# Shaping a minibinder against a HEAT repeat protein

The target was a HEAT repeat domain-containing protein from Actinomycetes, or possibly one domain of it: MNQEVFGVEPLRLEIARHNWSLLRSFRGDASTLPAAVEALVCAGSDDKAREAYWRIDNVAMVQGRLSESVVPLTSCLLAGLPLAGEAARPYVFDLLAVIAGGHGDHVDSSVVGPVSAKECVRQMAECLPVFVDELFRRGNSSCVDILLMCAVFDPRLRNRVEAVFRSALQEPTCGPISDLIESSLADLD

The starting design was a 93-residue minibinder: MKFKIGRSTILESENYYFNVLVKTSGDSVVIKVSAVPKDEFSPIALLSNVAAVAEIPLEKYKESDVEKAVKEMIKEIEENGIPDEILEVEVVK

The two are predicted to dock like this:
């Protein structure tokens, strides 16, 4: 038996846990999201990653508004993140940041379902070291947004995230995003 | 008027409702403004009708530049209506 037959790949296992045809999105049900997430995680070029990104953004969320499908989508993005290549990786973090800052205000829940950005951010917080490591290693601005929202939704993380941001301001990789980090520190106060 | 990154805000002018999304994307802060006339308002139409975009390099990011860009986009749309092509505003400092 090999891994492909046994289904040990974390992304495919996570996808299979959900009945996407019973979840709502901005484009009807969420049944197109599994293929889009797989296409994103497996993308070997910027063009393919960007194409897959827009099969997710504008379906699961639109203009910062979320549908109920973002909860299992978050689980799948987190499961896929260790598998994503260099071309796909920034888009995975970008989607997680869009979810972290999103909400369901001004959208009818009968259309998009019950929206819980809090549950999505709770899942991200279980992987907090991943975002800290990405921030320090690559200066990834999406991680600033994700870490901020983790502290907003869970006050127990505030001091830890504050310490991370202050440390990141001393890192050369974070030099180009220092104004963003300082702005996010102000939002914690 | 302050726009938090990663968030969207609904704004109102004399004749339009706007949704303003400010987010990071790659090495930039991206601003997307959607607009719909007040007498044609629906939440889905508002969210779907991107009318203007701007991009600010993260190295040059200032919160005041976001506010300025949004005000220019809203003013342009209020004065001239929703353009046939997405308005691309350059914000460079």
């Amino acid at each position: 038996m090999n891994q492909e037959v046994f289904g040990v790949e974390p992304l495919r296992l996570e996808i299979a846990r959900h009945n996407w045809s019973l979840l709502r999105s901005f484009r009807g049900d969420a049944s197109t999201l599994p293929a889009a997430v797989e296409a994103l995680v497996c993308a070997g070029s910027d063009d393919k990653a960007r194409e897959a990104y827009w099969r997710i953004d504008n379906v699961a969320m639109v203009q910062g508004r979320l549908s109920e499908s973002v909860v299992p989508l978050t689980s799948c993005l987190l499961a896929g993140l260790p598998l994503a290549g260099e071309a796909a990786r920034p888009y995975v973090f970008d989607l997680l940041a869009v979810i972290a800052g999103g909400h369901g205000d001004h959208v009818d829940s009968s259309v998009v379902g019950p929206v819980s950005a809090k549950e999505c951010v709770r899942q991200m917080a279980e992987c907090l070291p991943v975002f800290v490591d990405e921030l320090f290693r690559r200066g990834n601005s999406s991680c600033v947004d994700i870490l901020l929202m983790c502290a907003v939704f869970d006050p127990r993380l505030r001091n830890r995230v504050e310490a991370v941001f202050r440390s990141a301001l001393q890192e050369p990789t974070c030099g180009p995003i220092s104004d963003l980090i300082e702005s996010s520190l102000a939002d914690l106060d | 008027m302050k726009f938090k990154i990663g968030r969207s805000t609904i704004l109102e002018s004399e004749n339009y409702y706007f949704n303003v999304l400010v987010k990071t994307s790659g090495d930039s802060v991206v601003i997307k403004v959607s607009a719909v006339p007040k007498d044609e308002f629906s939440p889905i139409a508002l969210l779907s009708n991107v009318a203007a975009v701007a991009e600010i390099p993260l190295e040059k990011y200032k919160e005041s530049d976001v506010e300025k860009a949004v005000k220019e986009m809203i003013k342009e749309i209020e004065e001239n209506g929703i353009p046939d092509e997405i308005l691309e505003v350059e914000v460079v400092k």

The target site combined helices and loops. It offered a polar loop around Q63 and R65, aromatic rings such as F26 and H106, the basic R27, the acids D94, D145 and D179, and nonpolar surface at P176, I177 and L180. All structures and outcomes below were predicted by computation and have not been verified by measurement.

The starting design could not be placed on the target with confidence. Each variant was made from the running best and compared with it.

## The binder's strands and helices

As far as binding the target goes, N19W, in the binder's second strand, was predicted to be detrimental. It exchanged a small polar amide for a bulky ring. Neither design had a reliable placement, so contacts could not explain the result, and the starting design was kept.

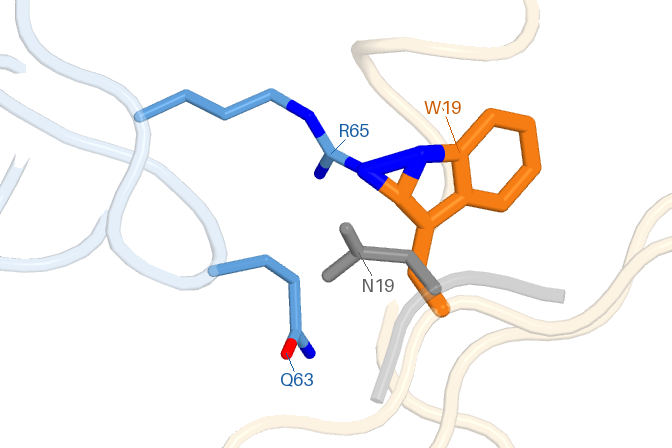
The binder's N19W with target Q63 and R65, showing the old side chain in gray, the new one in orange and target residues in blue. Dashes in these pictures mark polar contacts in a single prediction; only those that persist from model to model count as bonds in the text.

The binder with T24I in the second strand and M73L in the second helix was a weaker predicted hit than the running best. Its position on the target remained uncertain, and neither replacement could be singled out. Both were dropped.

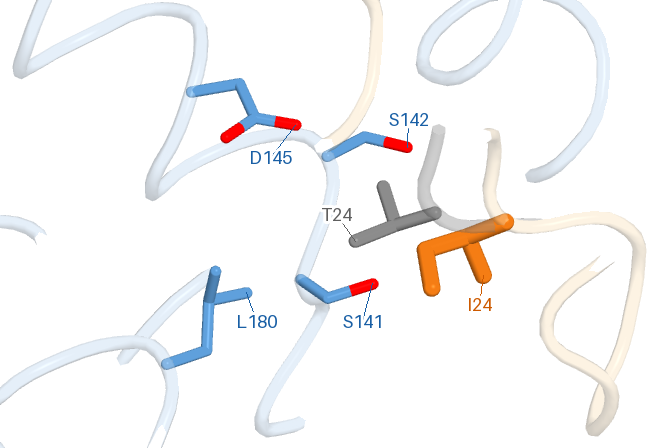
T24I with target S141, S142, D145 and L180.

Relative to the running best, I44L, in the first helix, made the modelled interaction stronger. The binder now took up a defined position, with its L44 against target F26. Leucine branches farther from the backbone than isoleucine, which may have let it fit the aromatic ring more closely. This variant became the running best.

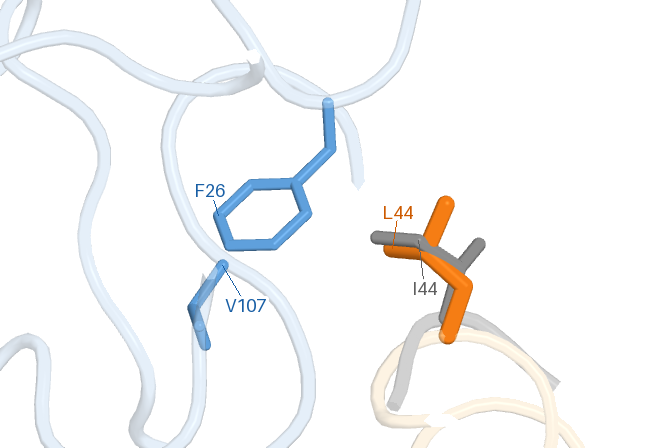
I44L with target F26 and V107.

All told, the I10Q variant was expected to bind about as well as the running best. In the first strand, I10 had rested against target R65 and H106. Glutamine kept only the R65 contact, while the backbone of binder K32 gained a hydrogen bond to target Q63. Gain and loss may have cancelled, and I10 stayed.

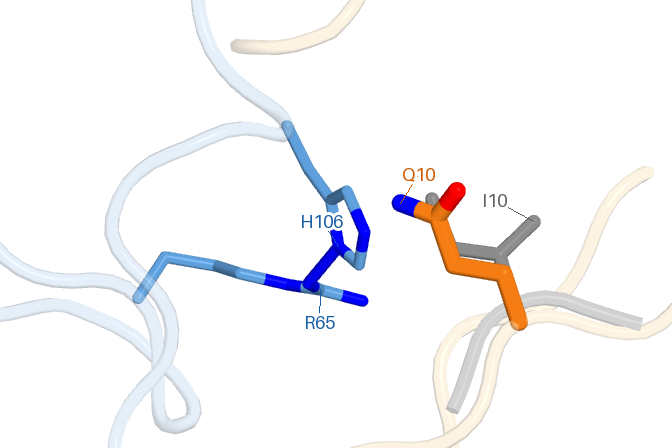
I10Q with target R65 and H106.

In terms of predicted binding, S48D, in the first helix, was an improvement over the running best. Serine had made no lasting target contact, whereas aspartate formed a salt bridge with target R27. Pairing these charges probably secured the helix beside the F26 contact. The replacement was carried forward.

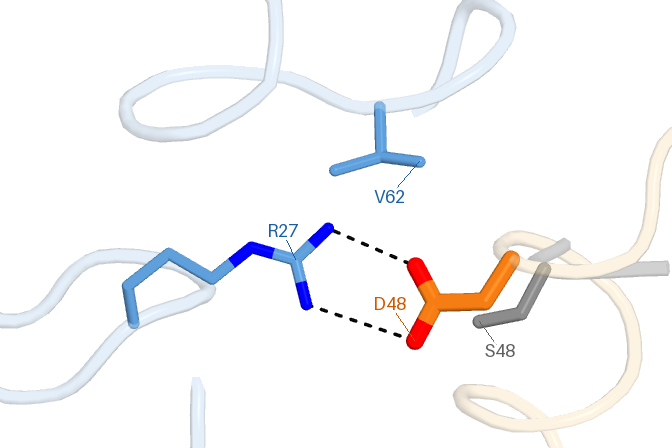
S48D with target R27 and V62.

## Around target Q63, R65 and H106

For binding the target, K32L, in the third strand, was computed to be strongly detrimental. Lysine had only grazed target W54 and Q63, yet with leucine the binder lost its defined placement. Such light contacts did not explain so large an effect. K32 was retained.

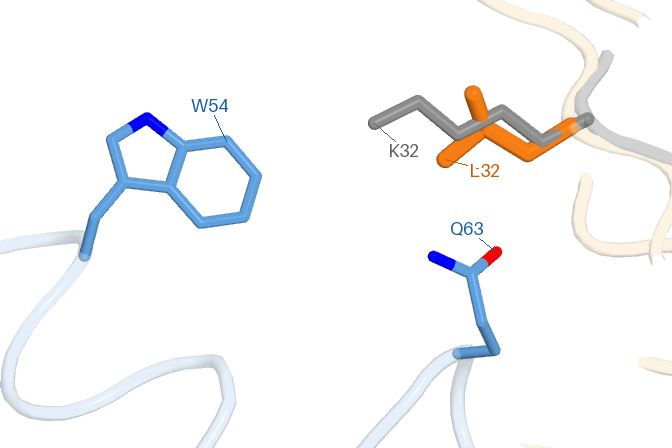
K32L with target W54 and Q63.

The binder with N19A and S34E was a weaker predicted hit than the running best. Binder N19 had hydrogen-bonded to target R65 and the backbone of Q63, but alanine scarcely reached R65. In the third strand, S34E traded a hydrogen bond to target Q63 for packing against it and a salt bridge with R65.

Elsewhere, binder S8 and L47 lost their contacts with target R65, although other contacts appeared, including a hydrogen bond from binder T24 to target S141. The new interactions apparently did not make up for the disturbed polar network, and the pair was discarded.

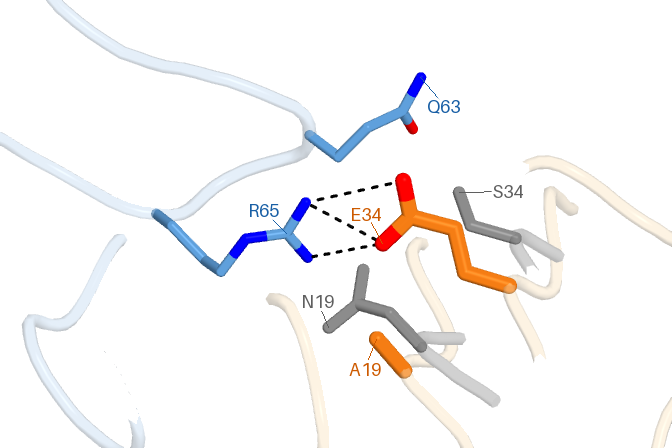
N19A and S34E with target Q63 and R65.

Relative to the running best, F41Y in a loop and D65L in the second helix together made the predicted interaction stronger. Tyrosine brushed target H106, where phenylalanine had made no steady contact. Binder position 65 had no regular target partner before or after. The contacts gave little basis for crediting either replacement, and both were carried forward.

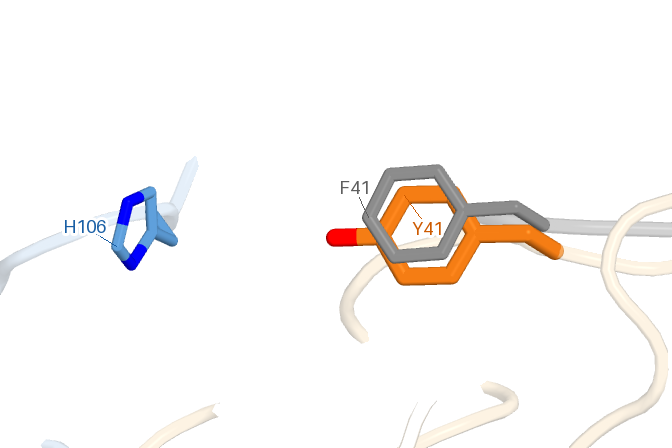
F41Y with target H106.

Overall, the L21I variant was predicted to bind far more weakly. L21, in the second strand, had lain against target Q63, and with isoleucine the binder could no longer be placed reliably. The two side chains are isomers, so shape was a likelier cause than hydrophobicity. The running best was unchanged.

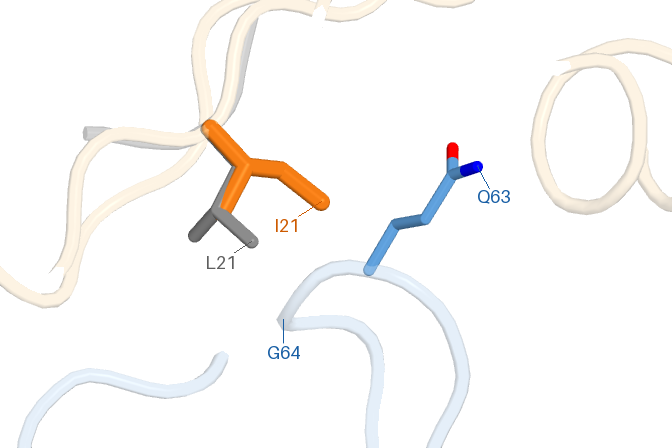
L21I with target Q63 and G64.

In terms of modelled binding, L21G was a large step backward from the running best. Glycine removed the side chain that had met target Q63, and the placement again became uncertain. Lost packing or a more flexible strand could have been responsible. This replacement was also set aside.

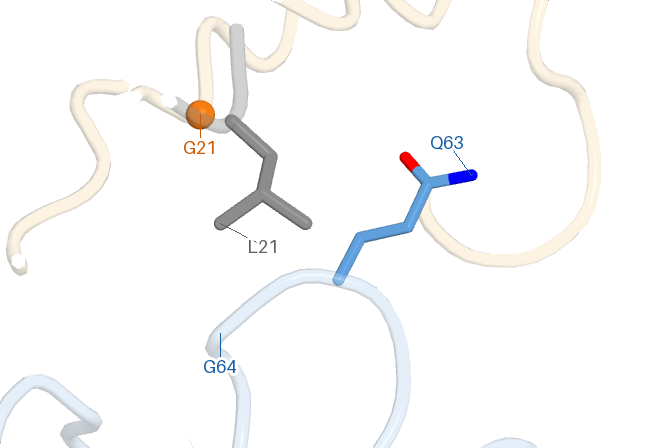
L21G with target Q63 and G64.

As far as binding goes, Y17K with L21Y was predicted to be beneficial. Binder position 17, also in the second strand, held no steady target contact in either form. Y21 covered target G64 as well as Q63, and binder L47 gained a backbone hydrogen bond to Q63. Binder N19 lost its bond to the Q63 backbone, and binder E63 lost its packing against target S183.

A flat ring may have suited this loop, offering surface that glycine lacked without the early branch of isoleucine. However, L21Y was never tested alone. Both replacements entered the running best.

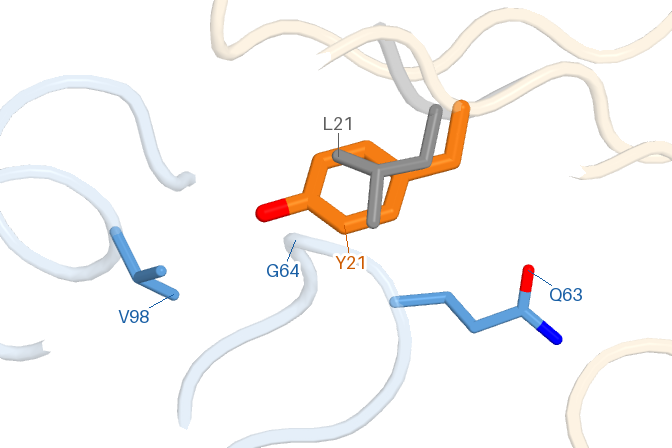
L21Y with target Q63, G64 and V98.

## The second strand and its polar partners

The binder with K23M and E63L was a far weaker predicted hit than the running best. Binder K23 had formed a salt bridge with target D94 and leaned on V98, while E63, in the second helix, had hydrogen-bonded to target S183. Nonpolar replacements could supply neither polar interaction, which may explain why no dependable placement remained. Their effects could not be separated, and neither was kept.

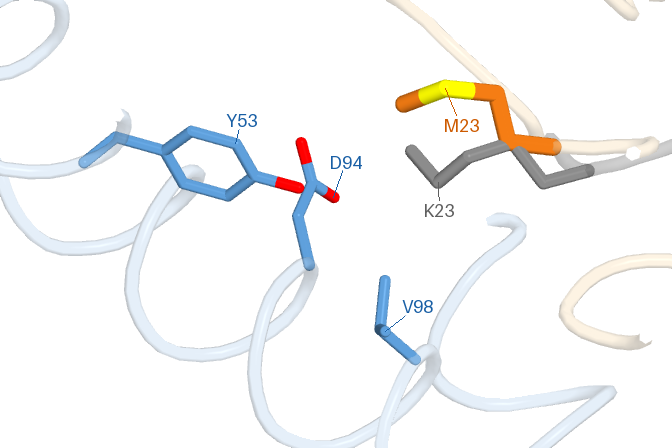
K23M with target Y53, D94 and V98.

Relative to the running best, N19L made the computed interaction much weaker. Leucine lay against target Q63 but gave up the hydrogen bond to R65. New packing of binder L47, K62 and E63 against target F26, D179 and S183, respectively, did not compensate. Tryptophan and alanine (the latter alongside S34E) had also fared poorly here, suggesting that the polar amide mattered more than size. N19 stayed.

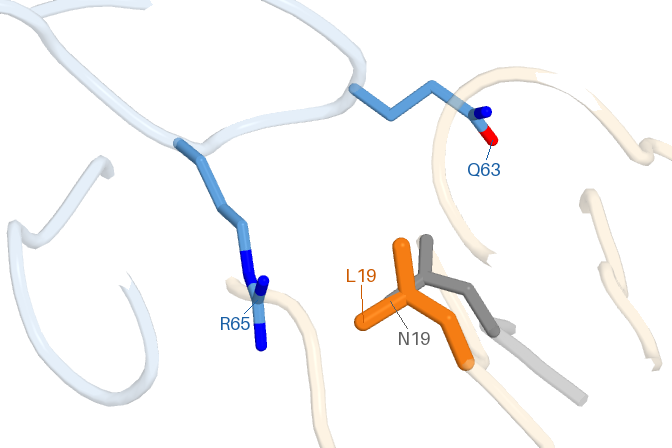
N19L with target Q63 and R65.

All told, the variant with T24V and S25E was expected to bind more weakly. Binder T24 had nestled against target S141 and L180 and hydrogen-bonded to D145. Valine, which has a methyl in place of the hydroxyl, kept only S141. S25E removed a faint contact with target D94 and may have introduced charge repulsion there.

Hydrogen bonds from binder S8 to target H103 and from binder E59 to target P176 also disappeared, while binder P43 gained contact with target V107. The missing hydroxyl at position 24 was a plausible cause, though not an isolated one. Both replacements were dropped.

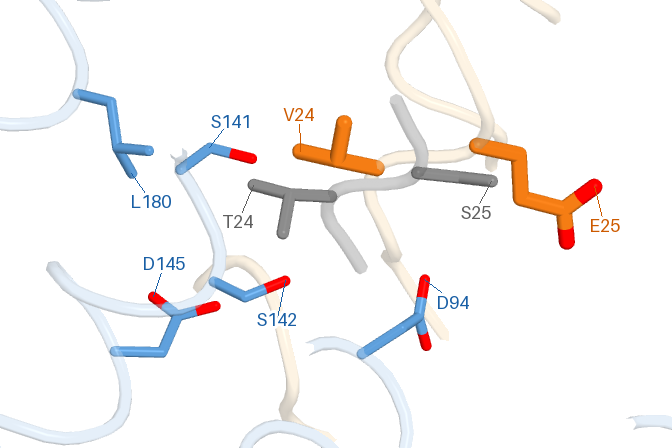
T24V and S25E with target D94, S141, S142, D145 and L180.

## The binder's loops and third strand

In terms of predicted binding, K32E with E59D was a large step backward from the running best. At binder position 32, the charge was reversed and only a glancing contact with target Q63 remained. In the loop, D59 still touched target P176 but lacked the backbone-to-backbone hydrogen bond that E59 had made with it. Binder K23 also lost its salt bridge with target D94, although binder N19 gained a hydrogen bond to target Q63. The interface may have shifted as a whole, and the pair was not kept.

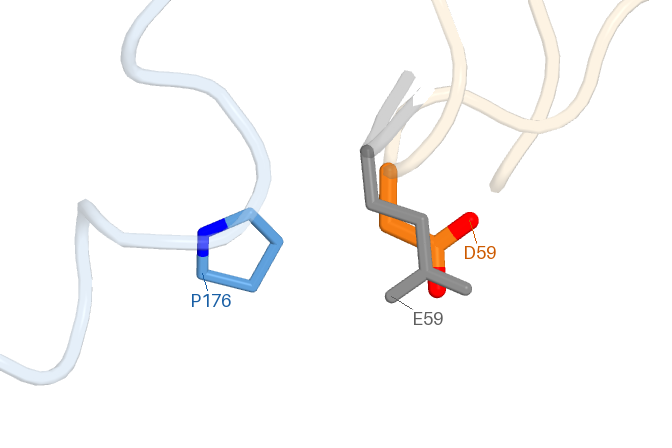
E59D with target P176.

For binding the target, the loop replacement K4E was predicted to be detrimental. Neither side chain held a steady target contact, but binder S8 lost its hydrogen bond to target H103. The charge reversal may have acted at a distance, since direct contacts offered no explanation. K4 was retained.

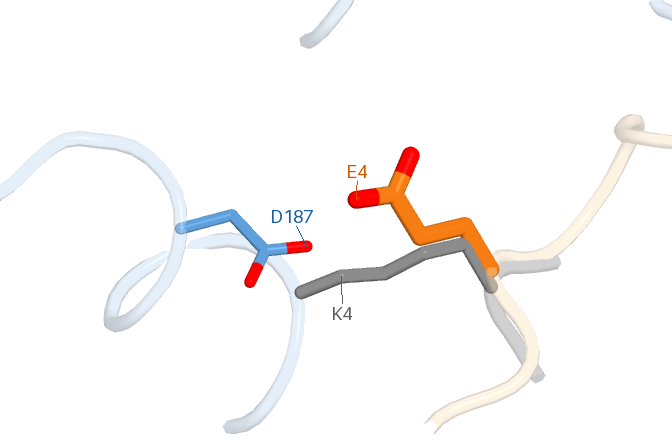
K4E with target D187.

The binder with S34D and E59S was a much weaker modelled hit than the running best. Aspartate lost the hydrogen bond that S34 had made to target Q63 and merely skimmed Q63 and R65. Binder S59 lost the backbone bond and close packing with target P176, keeping only slight contact with P176 and D179. Either loss could have contributed, and neither replacement was adopted.

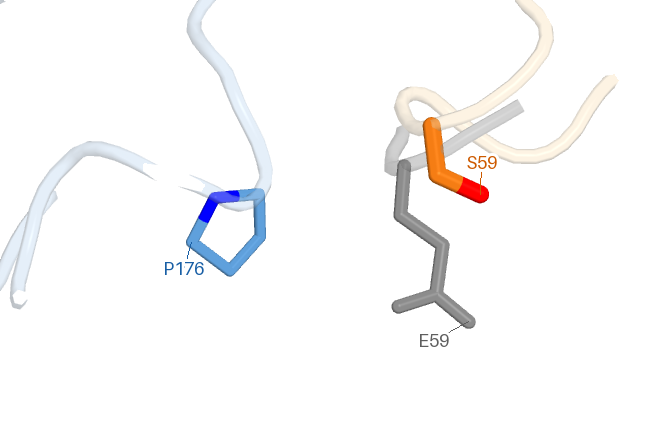
E59S with target P176.

## The whole interface

The best design overall carried Y17K, L21Y, F41Y, I44L, S48D and D65L. It had a confidently modelled interface and was predicted to bind far better than the starting design.

Its sequence was: MKFKIGRSTILESENYKFNVYVKTSGDSVVIKVSAVPKDEYSPLALLDNVAAVAEIPLEKYKESLVEKAVKEMIKEIEENGIPDEILEVEVVK

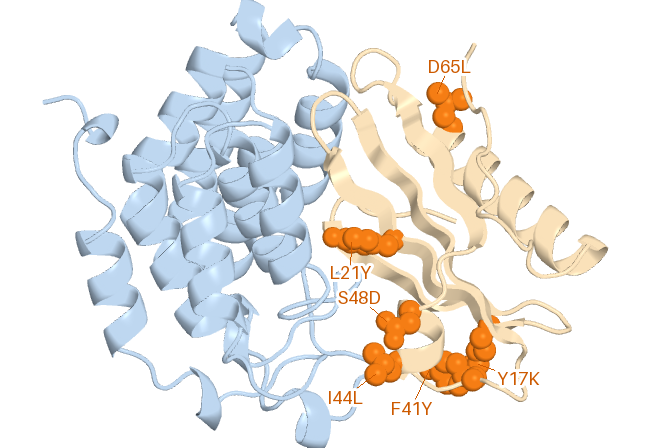
The final complex, with the target in pale blue, the binder in pale orange and side chains that differ from the start as orange spheres.

The predictions favored a binder that met the target's Q63 to R65 loop with small, neutral hydrogen-bonding side chains at S8, N19 and S34, supported by packing from Y21 and L47. In the first helix, they favored leucine at 44 against target F26 and aspartate at 48 opposite target R27, the only gains traced to single replacements.

Along the second strand, the favored design paired binder K23 with target D94 and the hydroxyl of binder T24 with target D145. Binder E59 held target P176 through its backbone, and binder E63 bonded to target S183, although these positions were only varied in paired replacements. Binder I5, L58 and Y61 covered target L180, and binder K62 paired with target D179, but none was varied.

The predictions argued against nonpolar replacements at binder position 19, isoleucine or glycine at 21, leucine at 32 and glutamate at 4. Less directly, they disfavored acids at 25, 32 and 34, shorter side chains at 59, and nonpolar ones at 23, 24 and 63. In general, they favored adding well-fitted packing and complementary charge while preserving the binder's polar links to target Q63, R65, D94 and D145.